The target is a bacterial MerR family transcriptional regulator.

Target sequence: MSKVITAKEIASRFNLSYQVINRYTNAGLLQVVSKKGNIRMYDQLITEKRLKQILELINEGYPFVLIRKKIIGI

Starting nanobody, numbered sequentially rather than by an antibody scheme: QVQLVESGGGLVQAGGSLRLSCAASGSTFNILSLGWYRQAPGKQRELVATITSYGRTKYADSVKGRFTISRDNAKNTVYLQMNSLKPEDTAVYYCRHVYVREYSAIEYWGQGTQVTVSS

All structures and binding effects here are computed, and only experiments could confirm them.

What happens when the binder has tryptophan in place of Tyr103 and glycine in place of Ser104, both in CDR3?

The pair is predicted to be harmful. Tyr103 lies against the target's Arg23, Tyr24, Ala27 and Phe64, whereas tryptophan keeps only Phe64, perhaps because its double ring fits poorly. The backbone hydrogen bond from binder Glu102 to target Tyr24 also goes, while position 104 still just grazes target Ile58. The starting sequence remains the working design.

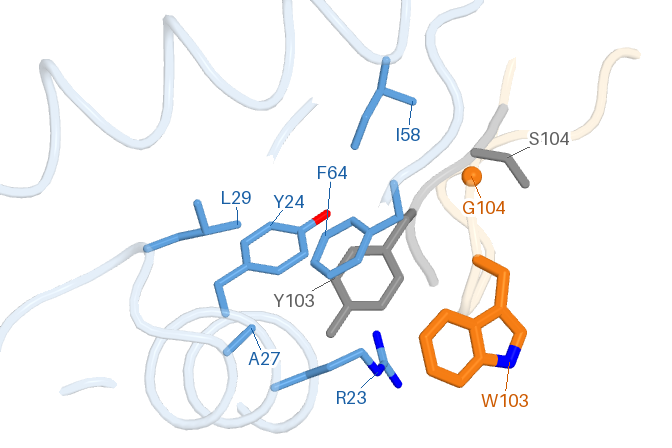
Trp103 and Gly104 near target Arg23, Tyr24 and Phe64, with old side chains gray, new ones orange and target residues blue. In every panel, a dashed line is a polar contact in that particular model; a bond that most other predictions lack is treated as absent in the text.

How does CDR2 take proline in place of Ser53 and threonine in place of Tyr54?

This variant is predicted to be harmful and is dropped. Proline gains contact with the target's Asn15, as does the backbone of binder Thr28. Threonine, however, seems too short to replace the tyrosine ring against target Phe14, Lys52 and Leu55.

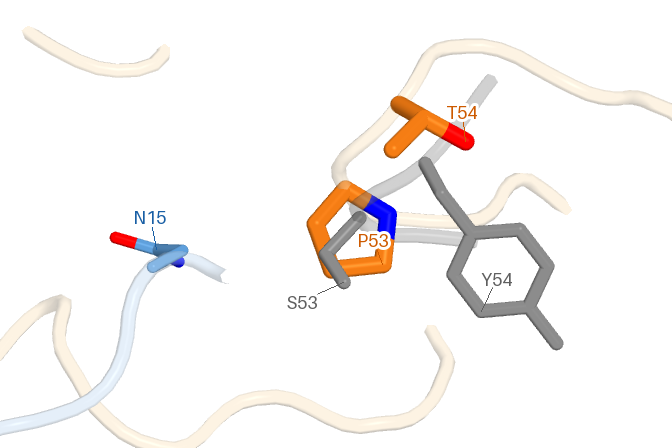
Pro53 and Thr54 with target Asn15, the old binder overlaid on the new pose.

What about leucine in place of Phe29 in CDR1, with phenylalanine in place of Tyr103?

Together they are predicted to be helpful, and both enter the working design. Leucine meets the target's Asn15 and Ser17, where Phe29 made no lasting contact. Phe103 keeps the tyrosine's partners and adds target Leu29, suggesting that this largely nonpolar patch suits a ring without a hydroxyl. Binder Thr28 also gains a backbone hydrogen bond to target Asn15.

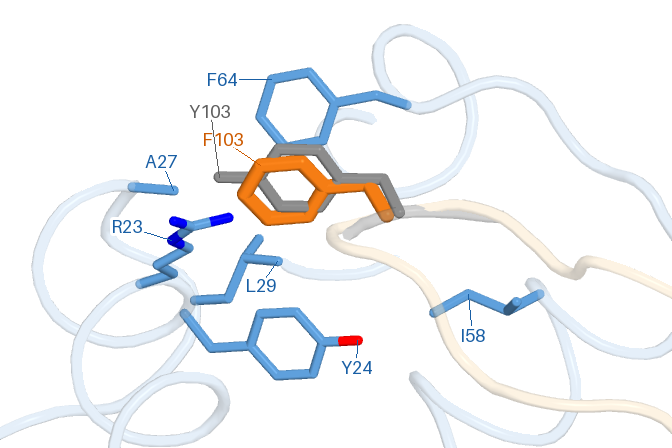
Phenylalanine in place of Tyr103, among target Arg23, Tyr24, Ala27, Leu29 and Phe64.

Where do lysine in place of Tyr54 and histidine in place of Glu102 lead?

The result is predicted to be very harmful, and neither is kept. Lysine leaves the tyrosine's site on the target's Lys52, Leu55 and Glu56 to hydrogen-bond with the backbone of Arg13. Histidine preserves the glutamate's contacts and adds a hydrogen bond to target Arg23, so the missing ring is the likelier cause.

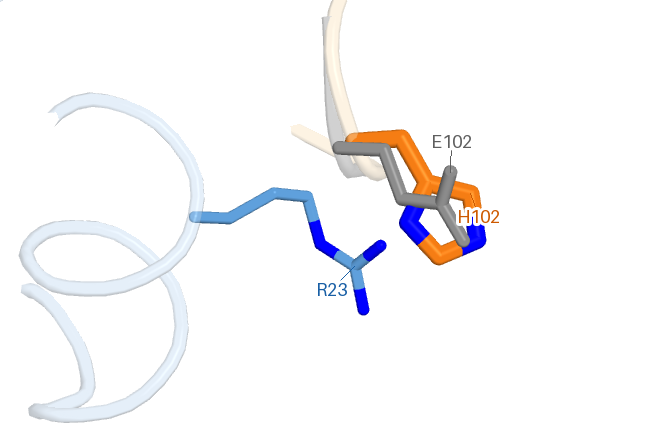
Histidine in place of Glu102, beside target Arg23.

Can CDR3 take glutamine in place of Glu102 and methionine in place of Phe103?

These substitutions are predicted to be very harmful. Glutamine still touches the target's Arg23 but lacks a complementary charge, and the backbone bond to Tyr24 disappears. Methionine retains target Arg23 and Phe64 while losing Tyr24, Ala27 and Leu29. A flexible chain may cover this patch less well than a flat ring.

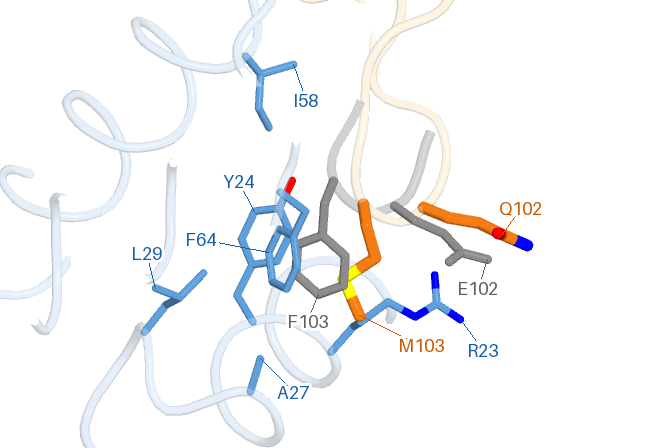
Gln102 and Met103 near target Arg23, Tyr24 and Phe64.

What follows from phenylalanine in place of the binder's Leu29 and serine in place of Phe103?

The variant is predicted to be strongly harmful. The restored Phe29 only brushes the target's Asn15, and serine holds just Phe64 of the ring's former partners. Binder Glu102 also lets go of target Arg23 and Tyr24, so the ring may help position its neighbor.

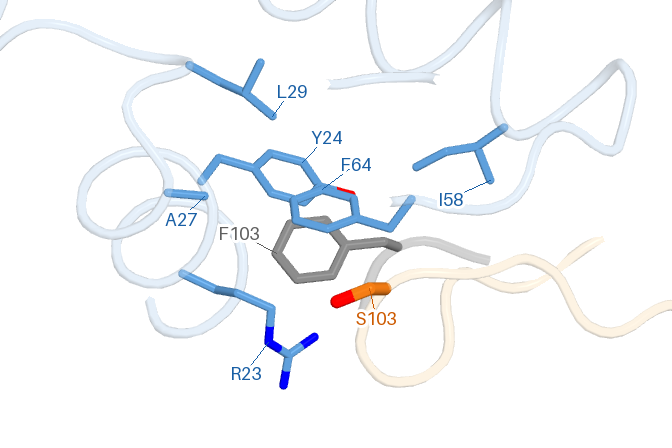
Serine in place of Phe103, with target Arg23, Tyr24, Ala27 and Phe64.

How does the binder fare with lysine in place of Tyr54 and valine in place of Phe103?

This combination is predicted to be very harmful. No reliable binding arrangement emerges, so new contacts cannot be read. Removing the rings that face the target's Leu55 and Phe64 plausibly costs too much nonpolar surface at once.

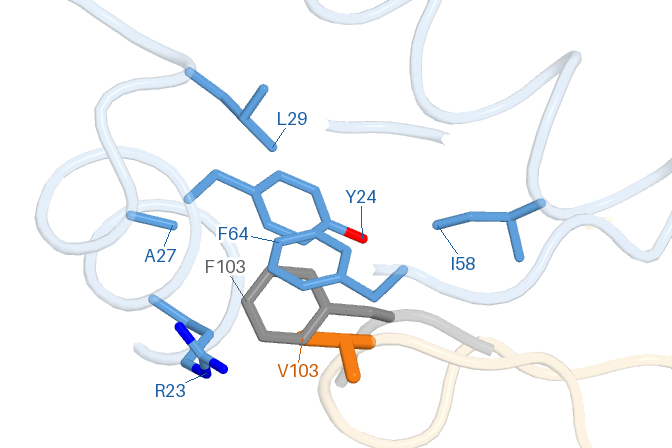
Valine in place of Phe103, with target Tyr24, Ala27 and Phe64.

What is the effect of histidine in place of Asn30 and isoleucine in place of Tyr54?

It is predicted to be severely harmful, and the binder's placement becomes uncertain. In the working design, Asn30 hydrogen-bonds to the backbones of the target's Asn15 and Ser17. Histidine may not reproduce that geometry, and branched isoleucine may be a poor stand-in for a flat ring, but their effects cannot be separated.

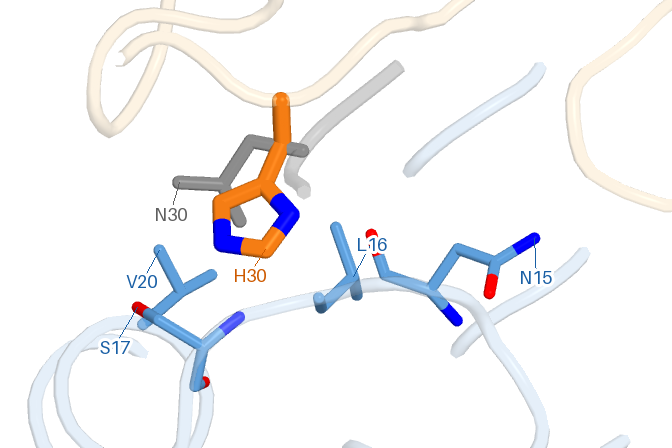
Histidine in place of Asn30, beside target Asn15, Leu16 and Ser17.

Is there room for tyrosine in place of Leu32 in CDR1, along with tyrosine in place of Phe103?

The two are predicted to be very harmful. Tyr32 keeps the target's Leu55 and Asn59 but loses Ile58, and Tyr103 holds only Tyr24 and Phe64. Binder Tyr54 also slips off target Leu55 and Glu56, which suggests that extra bulk at position 32 disturbs the fit along this helix.

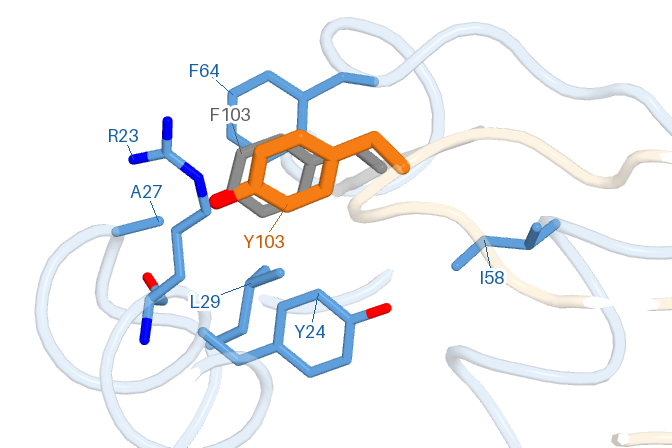
Tyrosine in place of Phe103, near target Tyr24 and Phe64.

And proline in place of Leu32, with histidine in place of Tyr54?

This pair is predicted to be strongly harmful, leaving no trustworthy model of the complex. Both original side chains rest against the target's Leu55. Proline may constrain the loop while shortening its reach, and histidine offers a smaller, more polar ring.

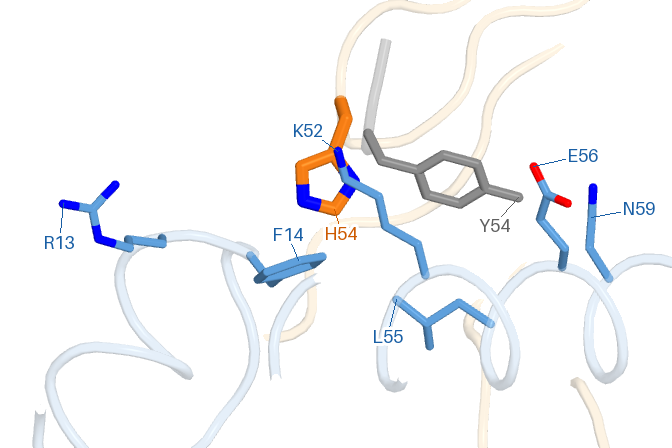
Histidine in place of Tyr54, overlaid on the earlier pose near target Lys52, Leu55 and Glu56.

What comes of serine in place of the binder's Leu29 and serine in place of Arg56 in CDR2?

The exchange is predicted to be harmless, though with no gain it is not adopted. Leucine's contacts with the target's Asn15 and Ser17 vanish, as does arginine's salt bridge to target Glu56. Neither interaction appears essential, perhaps because exposed contacts compete with water.

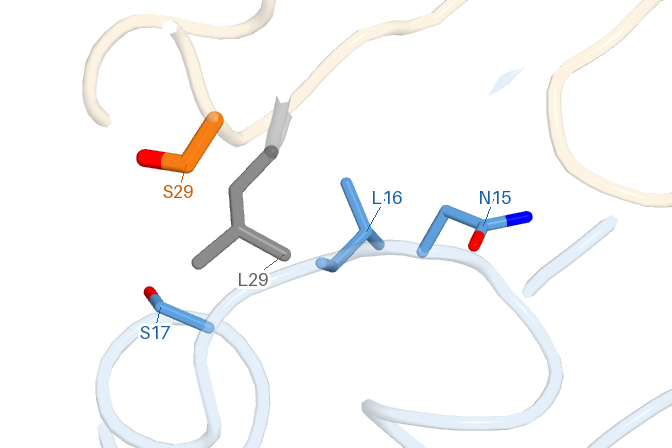
Serine in place of binder Leu29, near target Asn15, Leu16 and Ser17.

How do arginine in place of Ser33 and glutamate in place of Tyr54 perform?

They are predicted to be harmful. Arginine turns a faint contact with the target's Asn59 into a hydrogen bond, but glutamate abandons the tyrosine's site and only skims target Phe14. Its negative charge may sit badly near target Glu56, which also loses its salt bridge with binder Arg56.

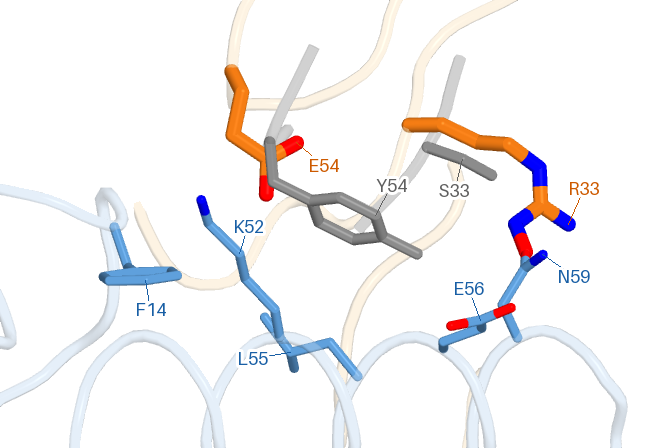
Glu54 and Arg33 with target Phe14, Leu55, Glu56 and Asn59.

What changes with leucine in place of Thr28 and asparagine in place of Ser53?

The variant is predicted to be neutral and is not carried forward. Position 28 bonds to the target's Asn15 through its own backbone, which leucine can equally supply. Asparagine comes closer to target Phe14 than serine does and hydrogen-bonds to its backbone, without evident benefit.

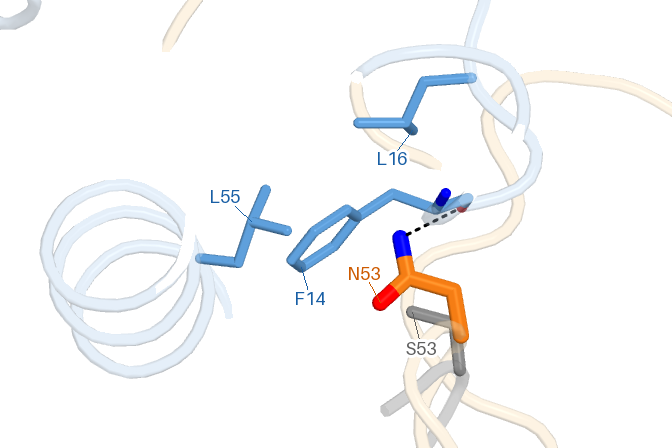
Asparagine in place of Ser53, beside target Phe14.

What if the binder carries alanine in place of Ser53 and tyrosine in place of Phe103?

This is predicted to be harmful. Alanine, like serine, hardly meets the target's Phe14. Tyrosine keeps most of the ring's contacts but loses target Leu29, and binder Tyr54 parts from target Glu56. That fits a preference for phenylalanine, although alanine may contribute.

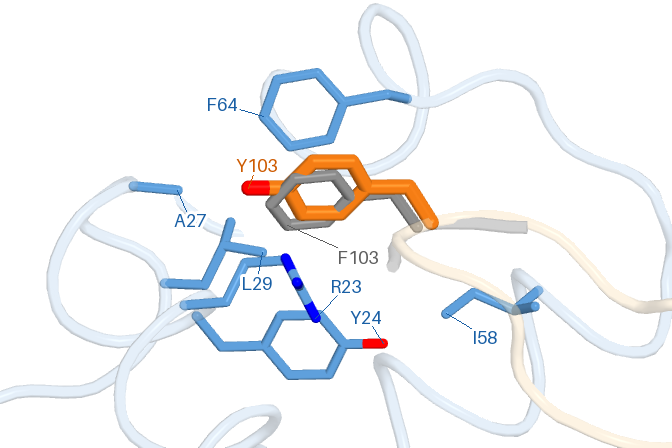
Tyrosine in place of Phe103, among target Arg23, Tyr24, Ala27, Leu29 and Phe64.

How about methionine in place of Leu34 and isoleucine in place of Val100?

Both together are predicted to be harmless, and the working design stays as it is. Position 34 remains out of steady contact. The larger isoleucine presses against the target's Leu16 and Leu55, which valine only skims, but losing the contact between binder Tyr54 and target Glu56 may offset this.

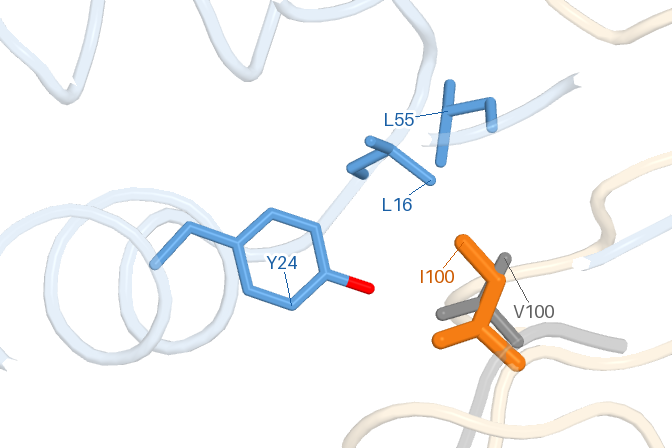
Isoleucine in place of Val100, near target Leu16, Tyr24 and Leu55.

What do leucine in place of Ile31 and glycine in place of Ala105 bring?

They are predicted to be helpful, and both join the working design. Leu31 makes a backbone hydrogen bond to the target's Asn15, which isoleucine scarcely reaches, possibly because leucine's later branch frees the loop to settle. Glycine, like alanine, only grazes target Ile58. Binder Ser33 and Ser53 gain hydrogen bonds to target Asn59 and the Phe14 backbone, respectively, while binder Leu29 shifts from target Asn15 to Leu16.

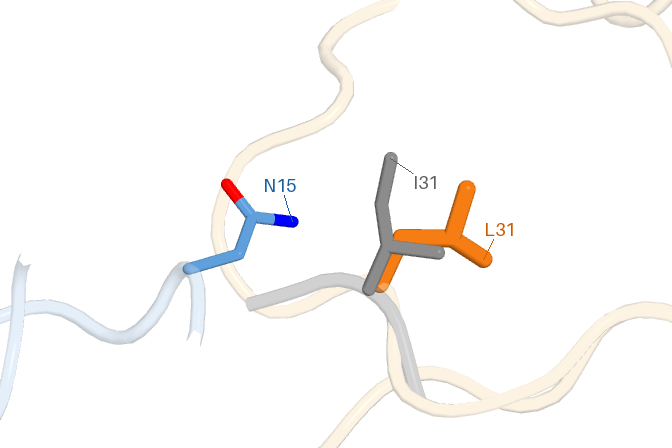
Leucine in place of Ile31, beside target Asn15.

How does CDR1 respond to arginine in place of Asn30 and isoleucine in place of Leu31?

The substitutions are predicted to be very harmful. Arginine lies along the target's Asn15, Leu16 and Ser17 and hydrogen-bonds to Asn15, but asparagine's bonds to the target backbone are gone. Binder positions 28 and 31 lose their backbone bonds too. A new salt bridge from binder Glu102 to target Arg23 apparently cannot replace this network.

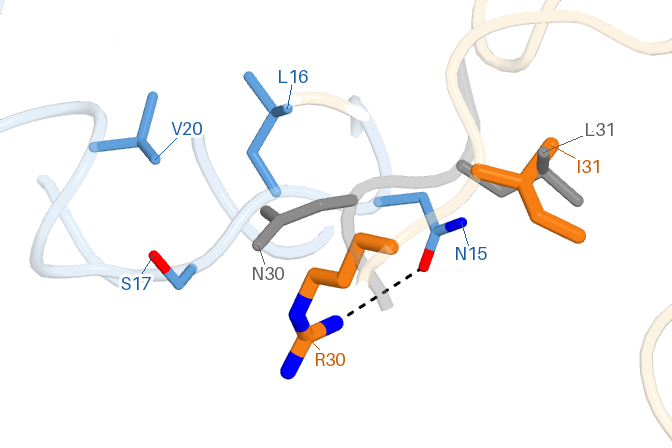
Arg30 and Ile31 beside target Asn15, Leu16 and Ser17.

What results from lysine in place of Tyr54 and leucine in place of Gly105?

The pair is predicted to be severely harmful, with no dependable binding geometry. Tyr54 now touches the target's Phe14, Lys52, Leu55 and Glu56 and hydrogen-bonds to Glu56, a combination lysine is unlikely to match. Leucine might also crowd CDR3 near target Ile58.

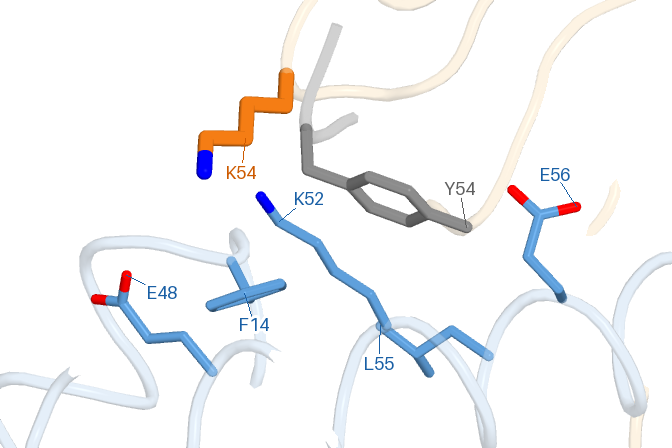
Lysine in place of Tyr54, overlaid on the earlier pose near target Phe14, Lys52, Leu55 and Glu56.

What happens with glycine in place of the binder's Leu29 and leucine in place of Asn30?

This variant is predicted to be very harmful. Glycine gives up the target's Leu16 and Ser17. Leu30 touches both but makes none of asparagine's hydrogen bonds, and binder Thr28 and Leu31 lose theirs to target Asn15. Since serine was tolerated at position 29, losing asparagine is the likelier cause, though glycine could also loosen the loop.

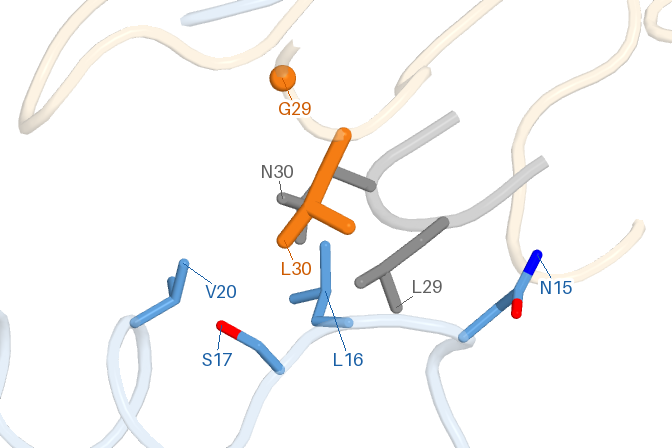
Leu30 and Gly29 beside target Asn15, Leu16 and Ser17.

The best design overall carries Leu29, Leu31, Phe103 and Gly105. It has a confidently modelled interface and is predicted to bind far better than the starting nanobody.

Its sequence is: QVQLVESGGGLVQAGGSLRLSCAASGSTLNLLSLGWYRQAPGKQRELVATITSYGRTKYADSVKGRFTISRDNAKNTVYLQMNSLKPEDTAVYYCRHVYVREFSGIEYWGQGTQVTVSS

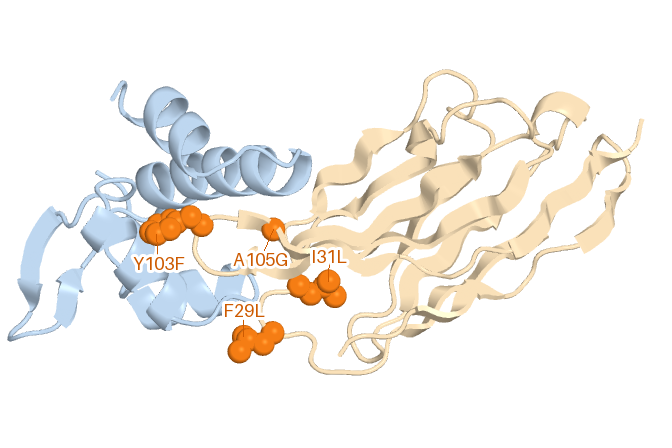
The final complex, with the target pale blue, the binder pale orange and side chains that differ from the start as orange spheres.

Because substitutions come in pairs, individual preferences are inferences. The predictions favor a CDR1 that hydrogen-bonds along the target's Asn15 to Ser17 loop, with asparagine at binder position 30 and leucine at 31. Against the target helix bearing Leu55, they favor leucine at 32 and tyrosine at 54, whose ring covers nonpolar surface while its hydroxyl can reach target Glu56. In CDR3, they favor phenylalanine at 103 against target Tyr24, Ala27, Leu29 and Phe64, with glutamate at 102 beside target Arg23 and a small residue at 105.

Binder positions 28, 34, 56 and 100 look more forgiving, as do 29 and 53 with some replacements. The predictions argue against replacing Asn30 or Leu32, putting short or charged side chains at 54, and making 103 bulkier, more polar or nonaromatic. An extra hydrogen bond or salt bridge is not expected to make up for those losses.